The target was a polymerase nucleotidyl transferase domain-containing protein.

Target sequence: MAMTEEGLIEEAGRRLTAAAPDADIILFGSRARGEARPDSDLDLLVIEPDFARRGEEYGRLRKELRGLDVAIDLVIYRRREAEEWGDVPGSFLNRVLGEGRVLAGT

Starting antibody Fv, numbered sequentially along each chain: VH: QVQLVQSGAEVKKPGSSVKVSCKASGYTSTPYSVNWVRQAPGQGLEYLGIIPTSYGVANYNEKFKGRVTITADKSTSTAYMELSSLRSEDTAVYYCARIGLHPIFKGSGLNVWGQGTMVTVSS VL: DVVMTQSPLSLPVTLGQPASISCRSSQSLLESGGYTQLYWFQQRPGQSPRRLIYQVSNRDSGVPDRFSGSGSGTDFTLKISRVEAEDVGVYYCMQVGEDGYTFGQGTKLEIK

In silico complex, binder last:
């Protein structure tokens, strides 16, 4: 049985929290704005305290999202990168943090 | 104990330029962004722009685009704001600041303001 | 551009009494997901501004609990439950938009 949109979002958040328990996880894009179509990507931002290599960490988190019945757009940042850019008006991070729905974190 | 220390007061003539420095001191070793805000005597605060220091490309308040230049020198942990074609209405205290705007920004070293630099423009 | 309007601009208060400062935006600051990027700053005489309240109602570290922020949409309020001598200064609201930060005109709080 196919999951609902909210069920997919909740499951993705749960998997990412399990794989990165100290991360902030944010839904952004059309689904966060309430403008999504059924075939829209699930846009997810993961902000972790740190990680060694971006490509390896992306692959690790991407692997945890296998099997969800939706196209996933995953973006990862170190917290210090988010703190540098998140306050810059017009930046990707400023927009995502302003429009996004926090799925996990404090 | 992160601090932002600004250059000293300046007196300038109309039509000239001023360049204010803002040096981060203490245990700052990571990339950061620096905001610039000014306050004319008896007036409120006015945003000029911000620079994320790791890439050195500033974002400006459109009101000041073309007159303000914001730069950073990572080797000295110093940001700069230069305002050109000065007029008497540019007389103000100029502040640099690190501001954390989103709830995920809980770090120490955010919400730090420099002491301010008085720039007086007069004949 | 968003215009931020504070009232009153001057607020004389008796020591120990409450104070209330209003901030109104020309357009709604409510974003998707329930965020509102509205901030309060305090500038004591002769000092640099400091952030008091972030995102409407959250006190910054070291800010006494007699300060509280509230509001939504276009109307926001900073309250001080019991004014102390150290609270003298100018208070600013600020919003964040695509074009940068916009401050209100400031409210000068002083003791009668």
């Amino acid at each position: 049985m196919a999951m609902t949109e909210e069920g997919l979002i909740e499951e993705a958040g749960r998997r990412l929290t399990a794989a990165a328990p100290d991360a902030d996880i944010i839904l952004f894009g059309s689904r966060a704005r309430g403008e999504a179509r059924p075939d829209s990507d699930l846009d997810l931002l993961v902000i972790e305290p740190d990680f060694a290599r971006r490509g390896e960490e992306y692959g690790r988190l991407r692997k945890e999202l296998r099997g969800l019945d939706v196209a996933i757009d995953l973006v990862i940042y170190r917290r210090r990168e988010a703190e540098e850019w998140g306050d810059v008006p017009g930046s990707f991070l400023n927009r995502v943090l302003g429009e996004g729905r926090v799925l996990a974190g404090t | 104990q992160v601090q932002l220390v600004q250059s000293g007061a300046e007196v300038k003539k109309p039509g000239s330029s001023v360049k204010v420095s803002c040096k981060a001191s203490g245990y700052t070793s990571t990339p950061y962004s620096v905001n610039w805000v000014r306050q004319a005597p008896g007036q409120g605060l006015e945003y000029l722009g911000i620079i994320p220091t790791s890439y050195g490309v500033a974002n400006y308040n459109e009101k000041f685009k073309g007159r303000v230049t914001i730069t950073a020198d990572k080797s000295t942990s110093t940001a700069y704001m230069e305002l050109s074609s000065l007029r008497s209405e540019d007389t103000a205290v100029y502040y640099c600041a690190r501001i954390g705007l989103h709830p995920i920004f809980k770090g120490s070293g955010l919400n730090v303001w420099g002491q301010g630099t008085m720039v007086t423009v007069s004949s | 551009d968003v215009v931020m309007t504070q009232s009153p601009l001057s607020l004389p208060v008796t020591l120990g009494q409450p104070a209330s400062i209003s901030c109104r935006s020309s357009q709604s600051l409510l974003e998707s997901g329930g965020y509102t990027q509205l901030y309060w700053f305090q500038q004591r005489p002769g000092q640099s501004p400091r952030r008091l309240i972030y995102q409407v109602s959250n006190r910054d570290s070291g800010v006494p609990d007699r300060f509280s922020g509230s509001g939504s949409g276009t109307d926001f309020t900073l309250k001080i439950s019991r004014v102390e001598a150290e609270d003298v200064g100018v208070y600013y609201c600020m919003q964040v938009g695509e074009d940068g930060y916009t401050f209100g005109q400031g409210t000068k709080l002083e003791i009668k």

All structures and binding outcomes here came from computation, and none was measured.

The first design, VH I99R, was predicted to be harmful. In CDR-H3, VH Ile99 had only grazed target Asp87, whereas the arginine formed a salt bridge with it and lay against target Glu83. However, the antibody shifted. VH Ile104 and Phe105 found extra contacts, but VH Leu101 lost its backbone hydrogen bond and packing with target Asp87, and VH His102 stopped packing against target Leu97. The new charge pair apparently cost more than it supplied, and the starting design remained the running best.

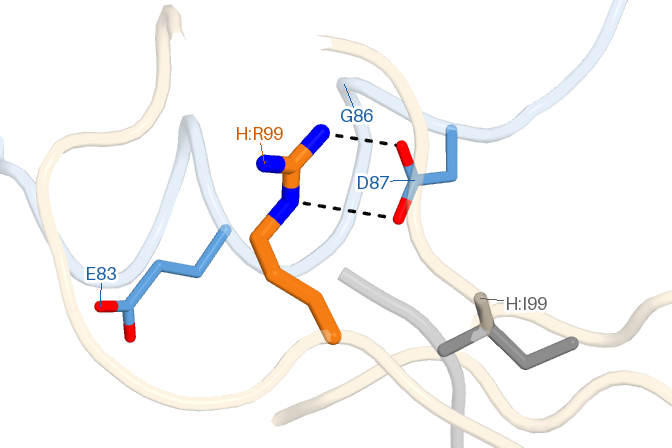
VH I99R beside target Glu83, Gly86 and Asp87, with the old side chain gray, the new one orange and target residues blue. Dashes in these pictures mark polar contacts in a single prediction; the text goes by what most predictions agree on, which may be fewer bonds.

VH P31L + H102E + F105L gave a large predicted loss. VH Pro31 had touched target Glu84, VH His102 had hydrogen-bonded to the backbone of target Leu97, and VH Phe105 had covered target Ala82, Glu83 and Leu97. The variant could not be placed reliably on the target. Adding a glutamate near an already acidic surface was a plausible cause, but the three swaps could not be separated.

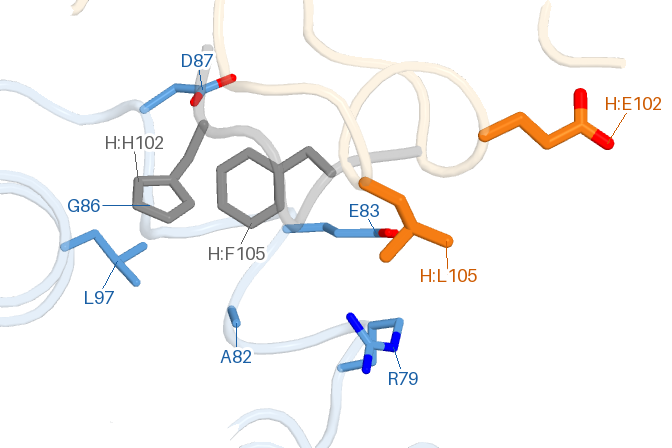
VH F105L and H102E, laid onto the earlier pose, near target Ala82, Glu83, Asp87 and Leu97.

VH Y55F was predicted to be harmless, leaving the outcome about unchanged. Both rings at this CDR-H2 position rested against target Trp85, and VH Leu110 picked up a contact with target Glu83. The tyrosine hydroxyl therefore seemed dispensable for this aromatic contact. With no advantage to offer, the swap was not kept.

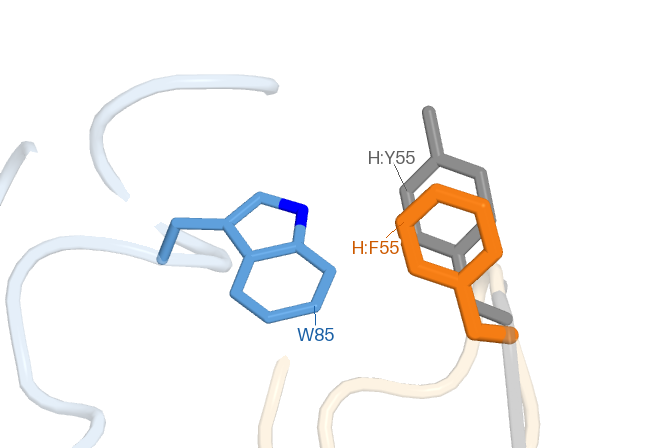
VH Y55F next to target Trp85.

The next design, VH S54N + L101K + K106Y, was predicted to be very harmful. VH Ser54 had held target Glu84 through backbone and side-chain hydrogen bonds, VH Leu101 had bonded through its backbone to target Asp87, and VH Lys106 had only brushed target Glu83. No dependable binding arrangement emerged after the swaps. Disturbing the hold on either Glu84 or Asp87 of the target could have been responsible.

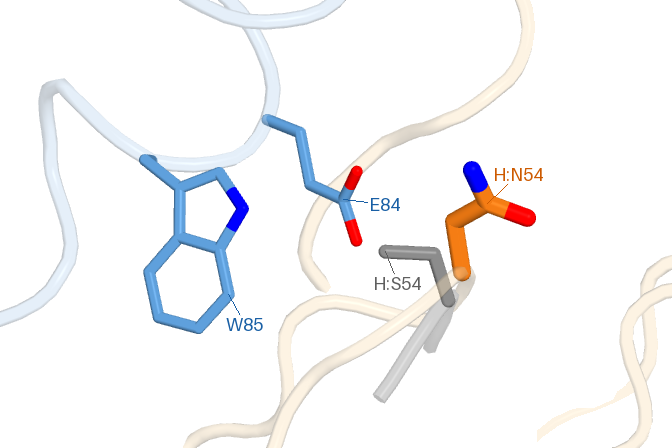
VH S54N with target Glu84 and Trp85.

A large predicted loss also followed VH S33A + P52G + K106D. Alanine removed the hydroxyl with which VH Ser33 had bonded to the backbone of target Glu84. Glycine removed the rigid VH Pro52 ring that had fitted against target Glu84, Trp85 and Val88, and aspartate reversed a charge near target Glu83. Each was a possible liability, but the modelled complex was too uncertain to say which mattered.

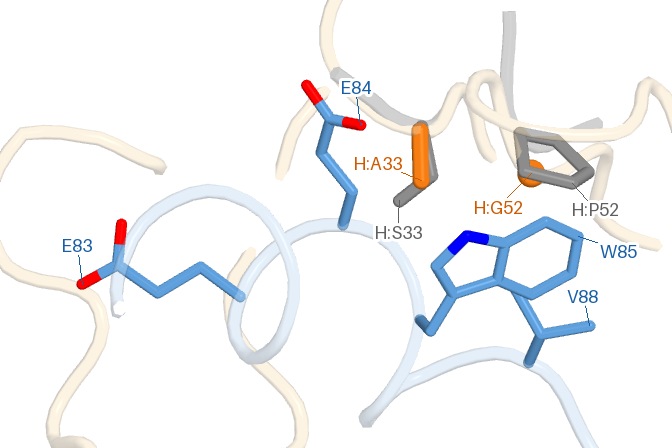
VH P52G and S33A near target Glu83, Glu84, Trp85 and Val88.

VH I50L + VH S54A + VL Y35Q was predicted to be strongly harmful. VH Ile50 had leaned on target Asp87 and Val88, and VL Tyr35 in CDR-L1 on target Leu97 and Gly98. The swaps reshaped the former side chain, removed the ring of the latter and deleted the VH Ser54 hydroxyl that had bonded to target Glu84. No trustworthy pose remained, perhaps because several modest disruptions added up.

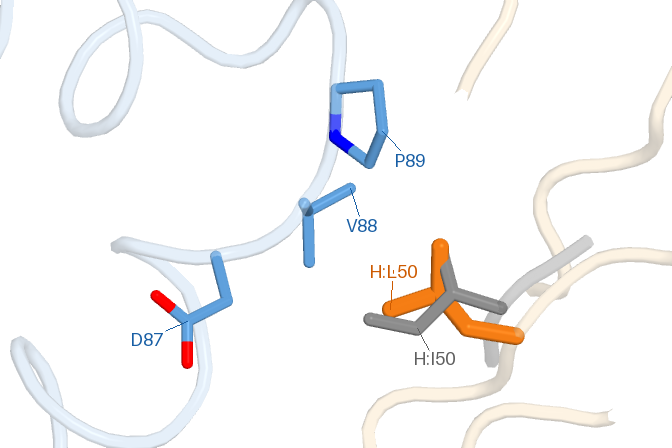
VH I50L beside target Asp87, Val88 and Pro89.

With VH P52A + H102G + I104N, the predicted loss was again large. VH Pro52 had sat against target Glu84, Trp85 and Val88, VH His102 against target Leu97, and VH Ile104 against target Asp24 and Leu97. The replacements were smaller or more polar, which probably thinned the packing of both CDR-H2 and CDR-H3, although their contacts could not be established.

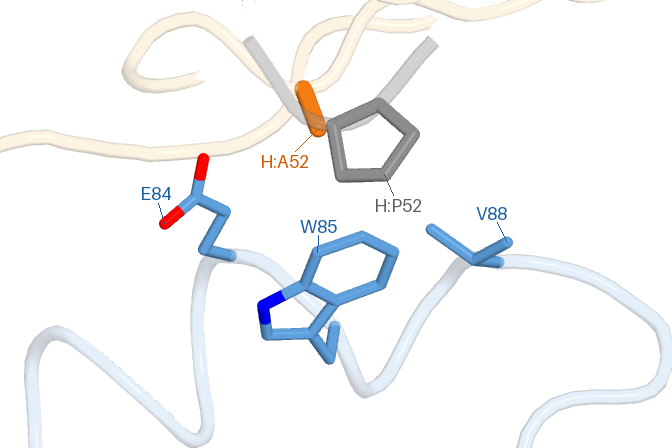
VH P52A with target Glu84, Trp85 and Val88.

VH S33R + VH S54Y + VL S32K produced a steep predicted loss. Both VH serines had hydrogen-bonded to target Glu84, while VL Ser32 had touched target Arg33. The variant found no convincing placement. Bulky side chains may have crowded target Glu84, and the lysine may have been repelled by the target arginine. The starting design was still the running best.

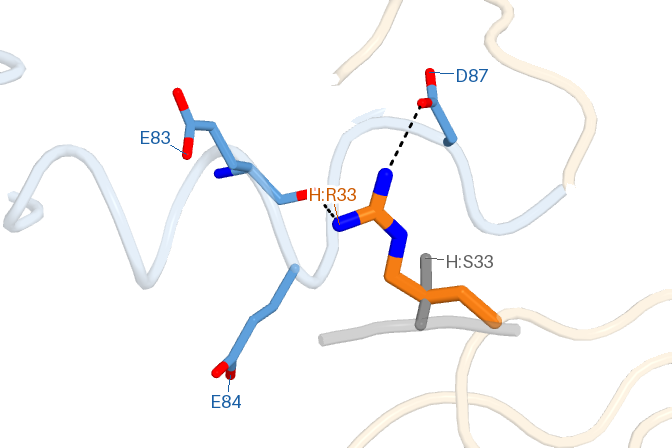
VH S33R near target Glu83, Glu84 and Asp87.

VH Y32P + S54D + F105L was predicted to be helpful and became the running best. In CDR-H1, VH Tyr32 had scarcely reached target Glu84, but the proline settled against target Glu83 and Glu84. VH Asp54 kept the backbone hydrogen bond to target Glu84 and traded the serine's side-chain bond for a salt bridge with target Arg80, at the price of a like charge near that glutamate. VH Leu105 retained target Leu97 but gave up the phenylalanine's contacts with target Ala82 and Glu83.

Elsewhere, backbone hydrogen bonds appeared from VH Thr30 to target Arg80 and from VH Lys106 to target Arg79. VH Ser108 met target Glu83, while VH Pro31 left target Glu84. The salt bridge and the proline's fit were plausible sources of the gain, but no swap could be credited alone. All three were carried forward.

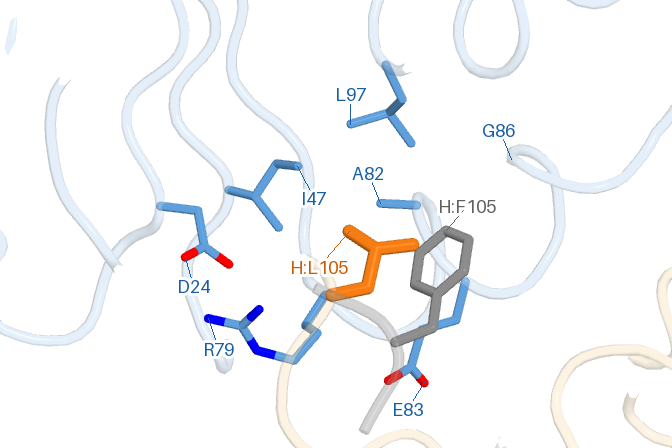
VH F105L among target Asp24, Arg79, Ala82, Glu83 and Leu97.

On this new background, VH Y55E + I99R + S108R brought a large predicted loss. VH Tyr55 had lain against target Trp85 and bonded through its backbone to target Glu84, VH Ile99 had made no stable contact, and VH Ser108 had touched target Glu83. The new complex was not modelled with confidence. An acid in place of the ring probably suited neither the target's tryptophan nor its neighbouring glutamate, and two arginines may have overfilled the space around CDR-H3.

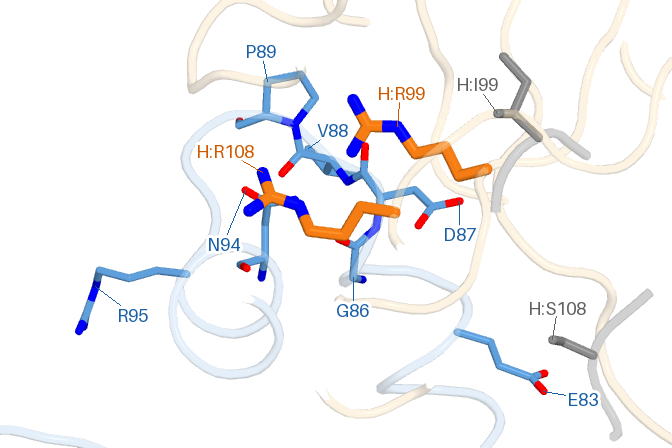
VH S108R and I99R, laid onto the earlier pose, near target Glu83, Asp87, Asn94 and Arg95.

VH S29R + VH L105N + VL Y35P was predicted to be very harmful. VH Ser29 had been marginally in contact with target Arg80, VH Leu105 had met target Leu97, and VL Tyr35 had rested on target Gly98 and Glu99. With no reliable pose to inspect, the explanation stayed tentative. Asparagine was a poor chemical partner for a leucine, and proline both removed an aromatic surface and could have bent CDR-L1.

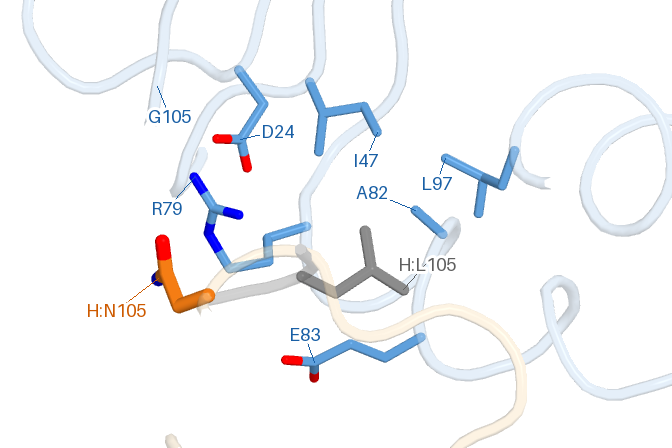
VH L105N, laid onto the earlier pose, among target Asp24, Ile47, Ala82 and Leu97.

The single swap VH K106F gave a predicted gain. The lysine had made a backbone hydrogen bond to target Arg79 and touched target Gly105. The phenylalanine instead covered target Ala82, Glu83 and Leu97, the same patch that VH Phe105 had occupied in the starting design. This suggested that the surface formed by an alanine, a leucine and the carbon stem of a glutamate suited an aromatic ring, which CDR-H3 could deliver from either position. The swap joined the running best.

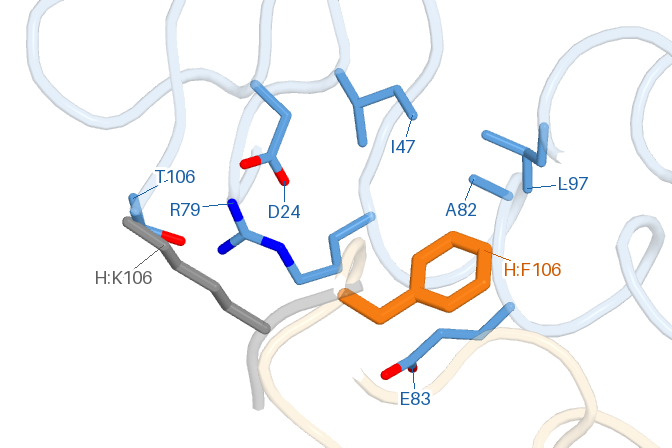
VH K106F among target Arg79, Ala82, Glu83 and Leu97.

VH I99R, now alone on the updated running best, was predicted to be strongly harmful. The isoleucine again had only a glancing contact with target Asp87, yet replacing it left the antibody without a credible pose. Lost direct contacts could not explain this. Together with the shift in the first design, it suggested that arginine here disturbed how CDR-H3 sat on the target.

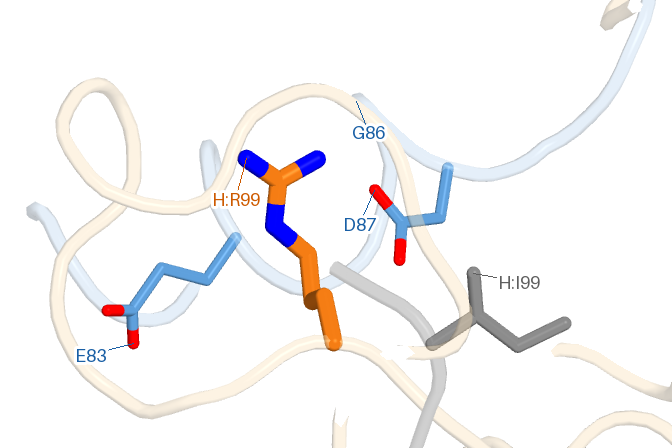
VH I99R, laid onto the earlier pose, beside target Glu83, Gly86 and Asp87.

VL Y35N was predicted to be harmless, with no clear gain or loss. The tyrosine had lain across target Gly98 and Glu99, while the asparagine touched target Gly98 and hydrogen-bonded to its backbone. The polar bond seemed to compensate for the smaller surface, so a ring did not appear essential here. The running best kept its tyrosine.

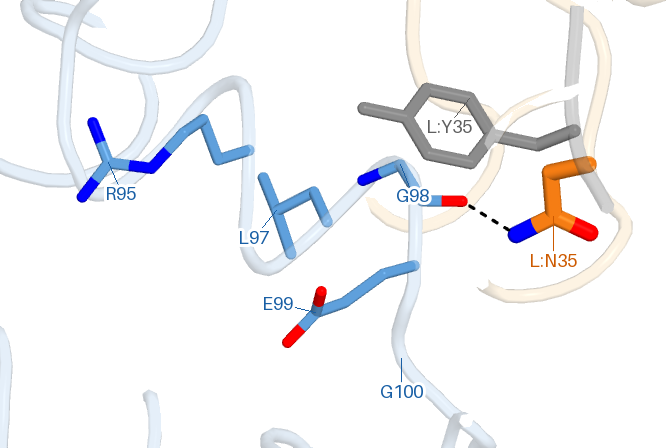
VL Y35N near target Leu97, Gly98 and Glu99.

For VH I99R + VH S108R + VL D99T, the result was a large predicted loss. VH Ser108 had by then been hydrogen-bonded to target Glu83, VH Ile99 had skimmed target Asp87, and VL Asp99 in CDR-L3 had lacked a consistent contact. The variant's placement was unresolved. VH I99R alone had caused a large predicted loss on this background, so little could be learned about the other two swaps.

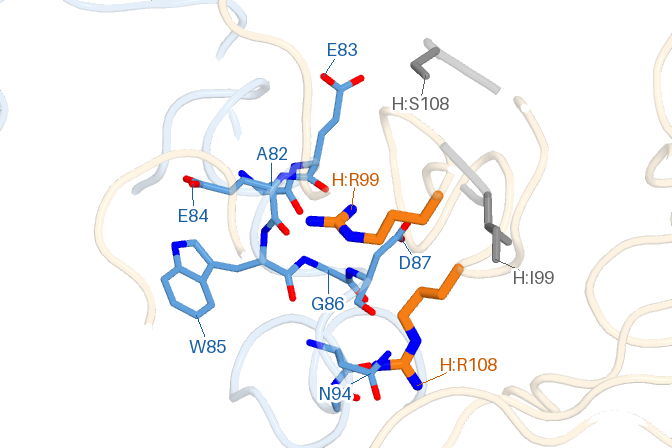
VH I99R and S108R, laid onto the earlier pose, near target Glu83, Gly86, Asp87 and Asn94.

VH L101R was predicted to be very harmful. The leucine had packed against target Asp87 and bonded to it through the backbone. The arginine still touched that aspartate and gained a hydrogen bond to target Asn94, but the backbone bond disappeared. So did the backbone bond from VH Tyr55 to target Glu84, along with the packing of VH His102 against target Gly86 and of VL Tyr35 against target Glu99. Accommodating the long side chain appeared to loosen several loops at once.

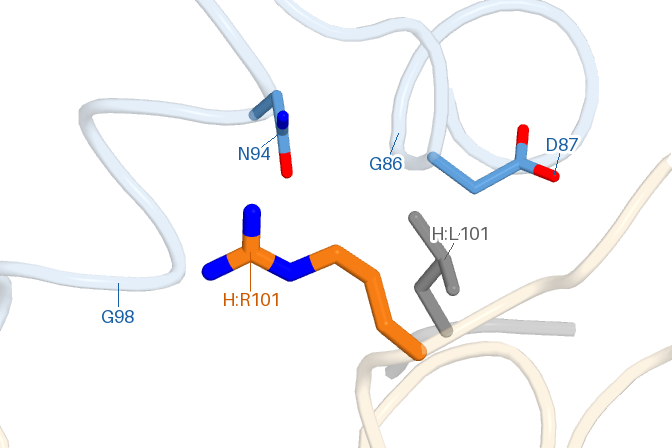
VH L101R with target Gly86, Asp87, Asn94 and Gly98.

The best design overall was VH Y32P + S54D + F105L + K106F with VL unchanged. It showed a large predicted gain over the start and a confidently modelled interface.

Final sequence: VH: QVQLVQSGAEVKKPGSSVKVSCKASGYTSTPPSVNWVRQAPGQGLEYLGIIPTDYGVANYNEKFKGRVTITADKSTSTAYMELSSLRSEDTAVYYCARIGLHPILFGSGLNVWGQGTMVTVSS VL: DVVMTQSPLSLPVTLGQPASISCRSSQSLLESGGYTQLYWFQQRPGQSPRRLIYQVSNRDSGVPDRFSGSGSGTDFTLKISRVEAEDVGVYYCMQVGEDGYTFGQGTKLEIK

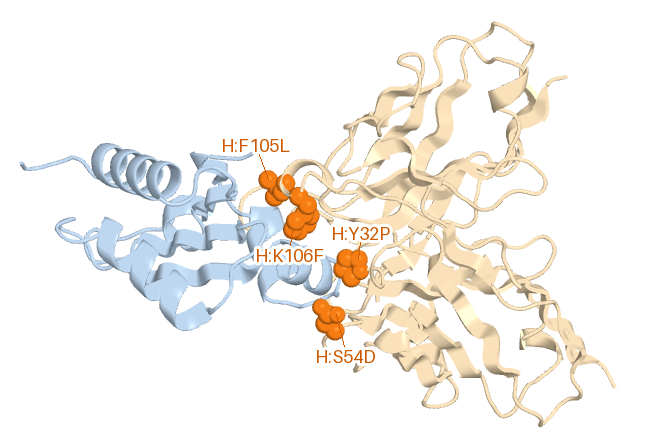
The final complex, with the target pale blue, the binder pale orange and the side chains that differ from the start as orange spheres.

Taken together, the predictions favored a binder that held the target's acidic stretch largely through backbone hydrogen bonds. VH Thr53, Asp54 and Tyr55 bonded in this way to target Glu84, and VH Gly100 and Leu101 to target Asp87. VH Ser108 added a side-chain bond to target Glu83, and VH His102 and VL Tyr101 bonded to the target backbone. Charge pairs sat at specific sites, with VH Asp54 opposite target Arg80 and the original VH Arg98 opposite target Asp87.

Around this polar core, the favored design used compact nonpolar side chains at VH 32, 50 and 52, and an aromatic ring at VH 55, where tyrosine and phenylalanine served about equally against target Trp85. VH Leu105 and Phe106 covered the patch around target Leu97, with the phenylalanine being the only gain traced to a single swap. VL 35 accepted either tyrosine or a hydrogen-bonding asparagine.

The predictions argued against arginine at VH 99 or 101, however inviting the nearby acids looked. They also disfavored combinations that shrank VH Pro52, put bulky residues beside target Glu84 or made the partners of target Leu97 polar, although those swaps were never isolated. A new salt bridge or hydrogen bond was not predicted to pay when it came at the expense of the backbone's hold on target Asp87.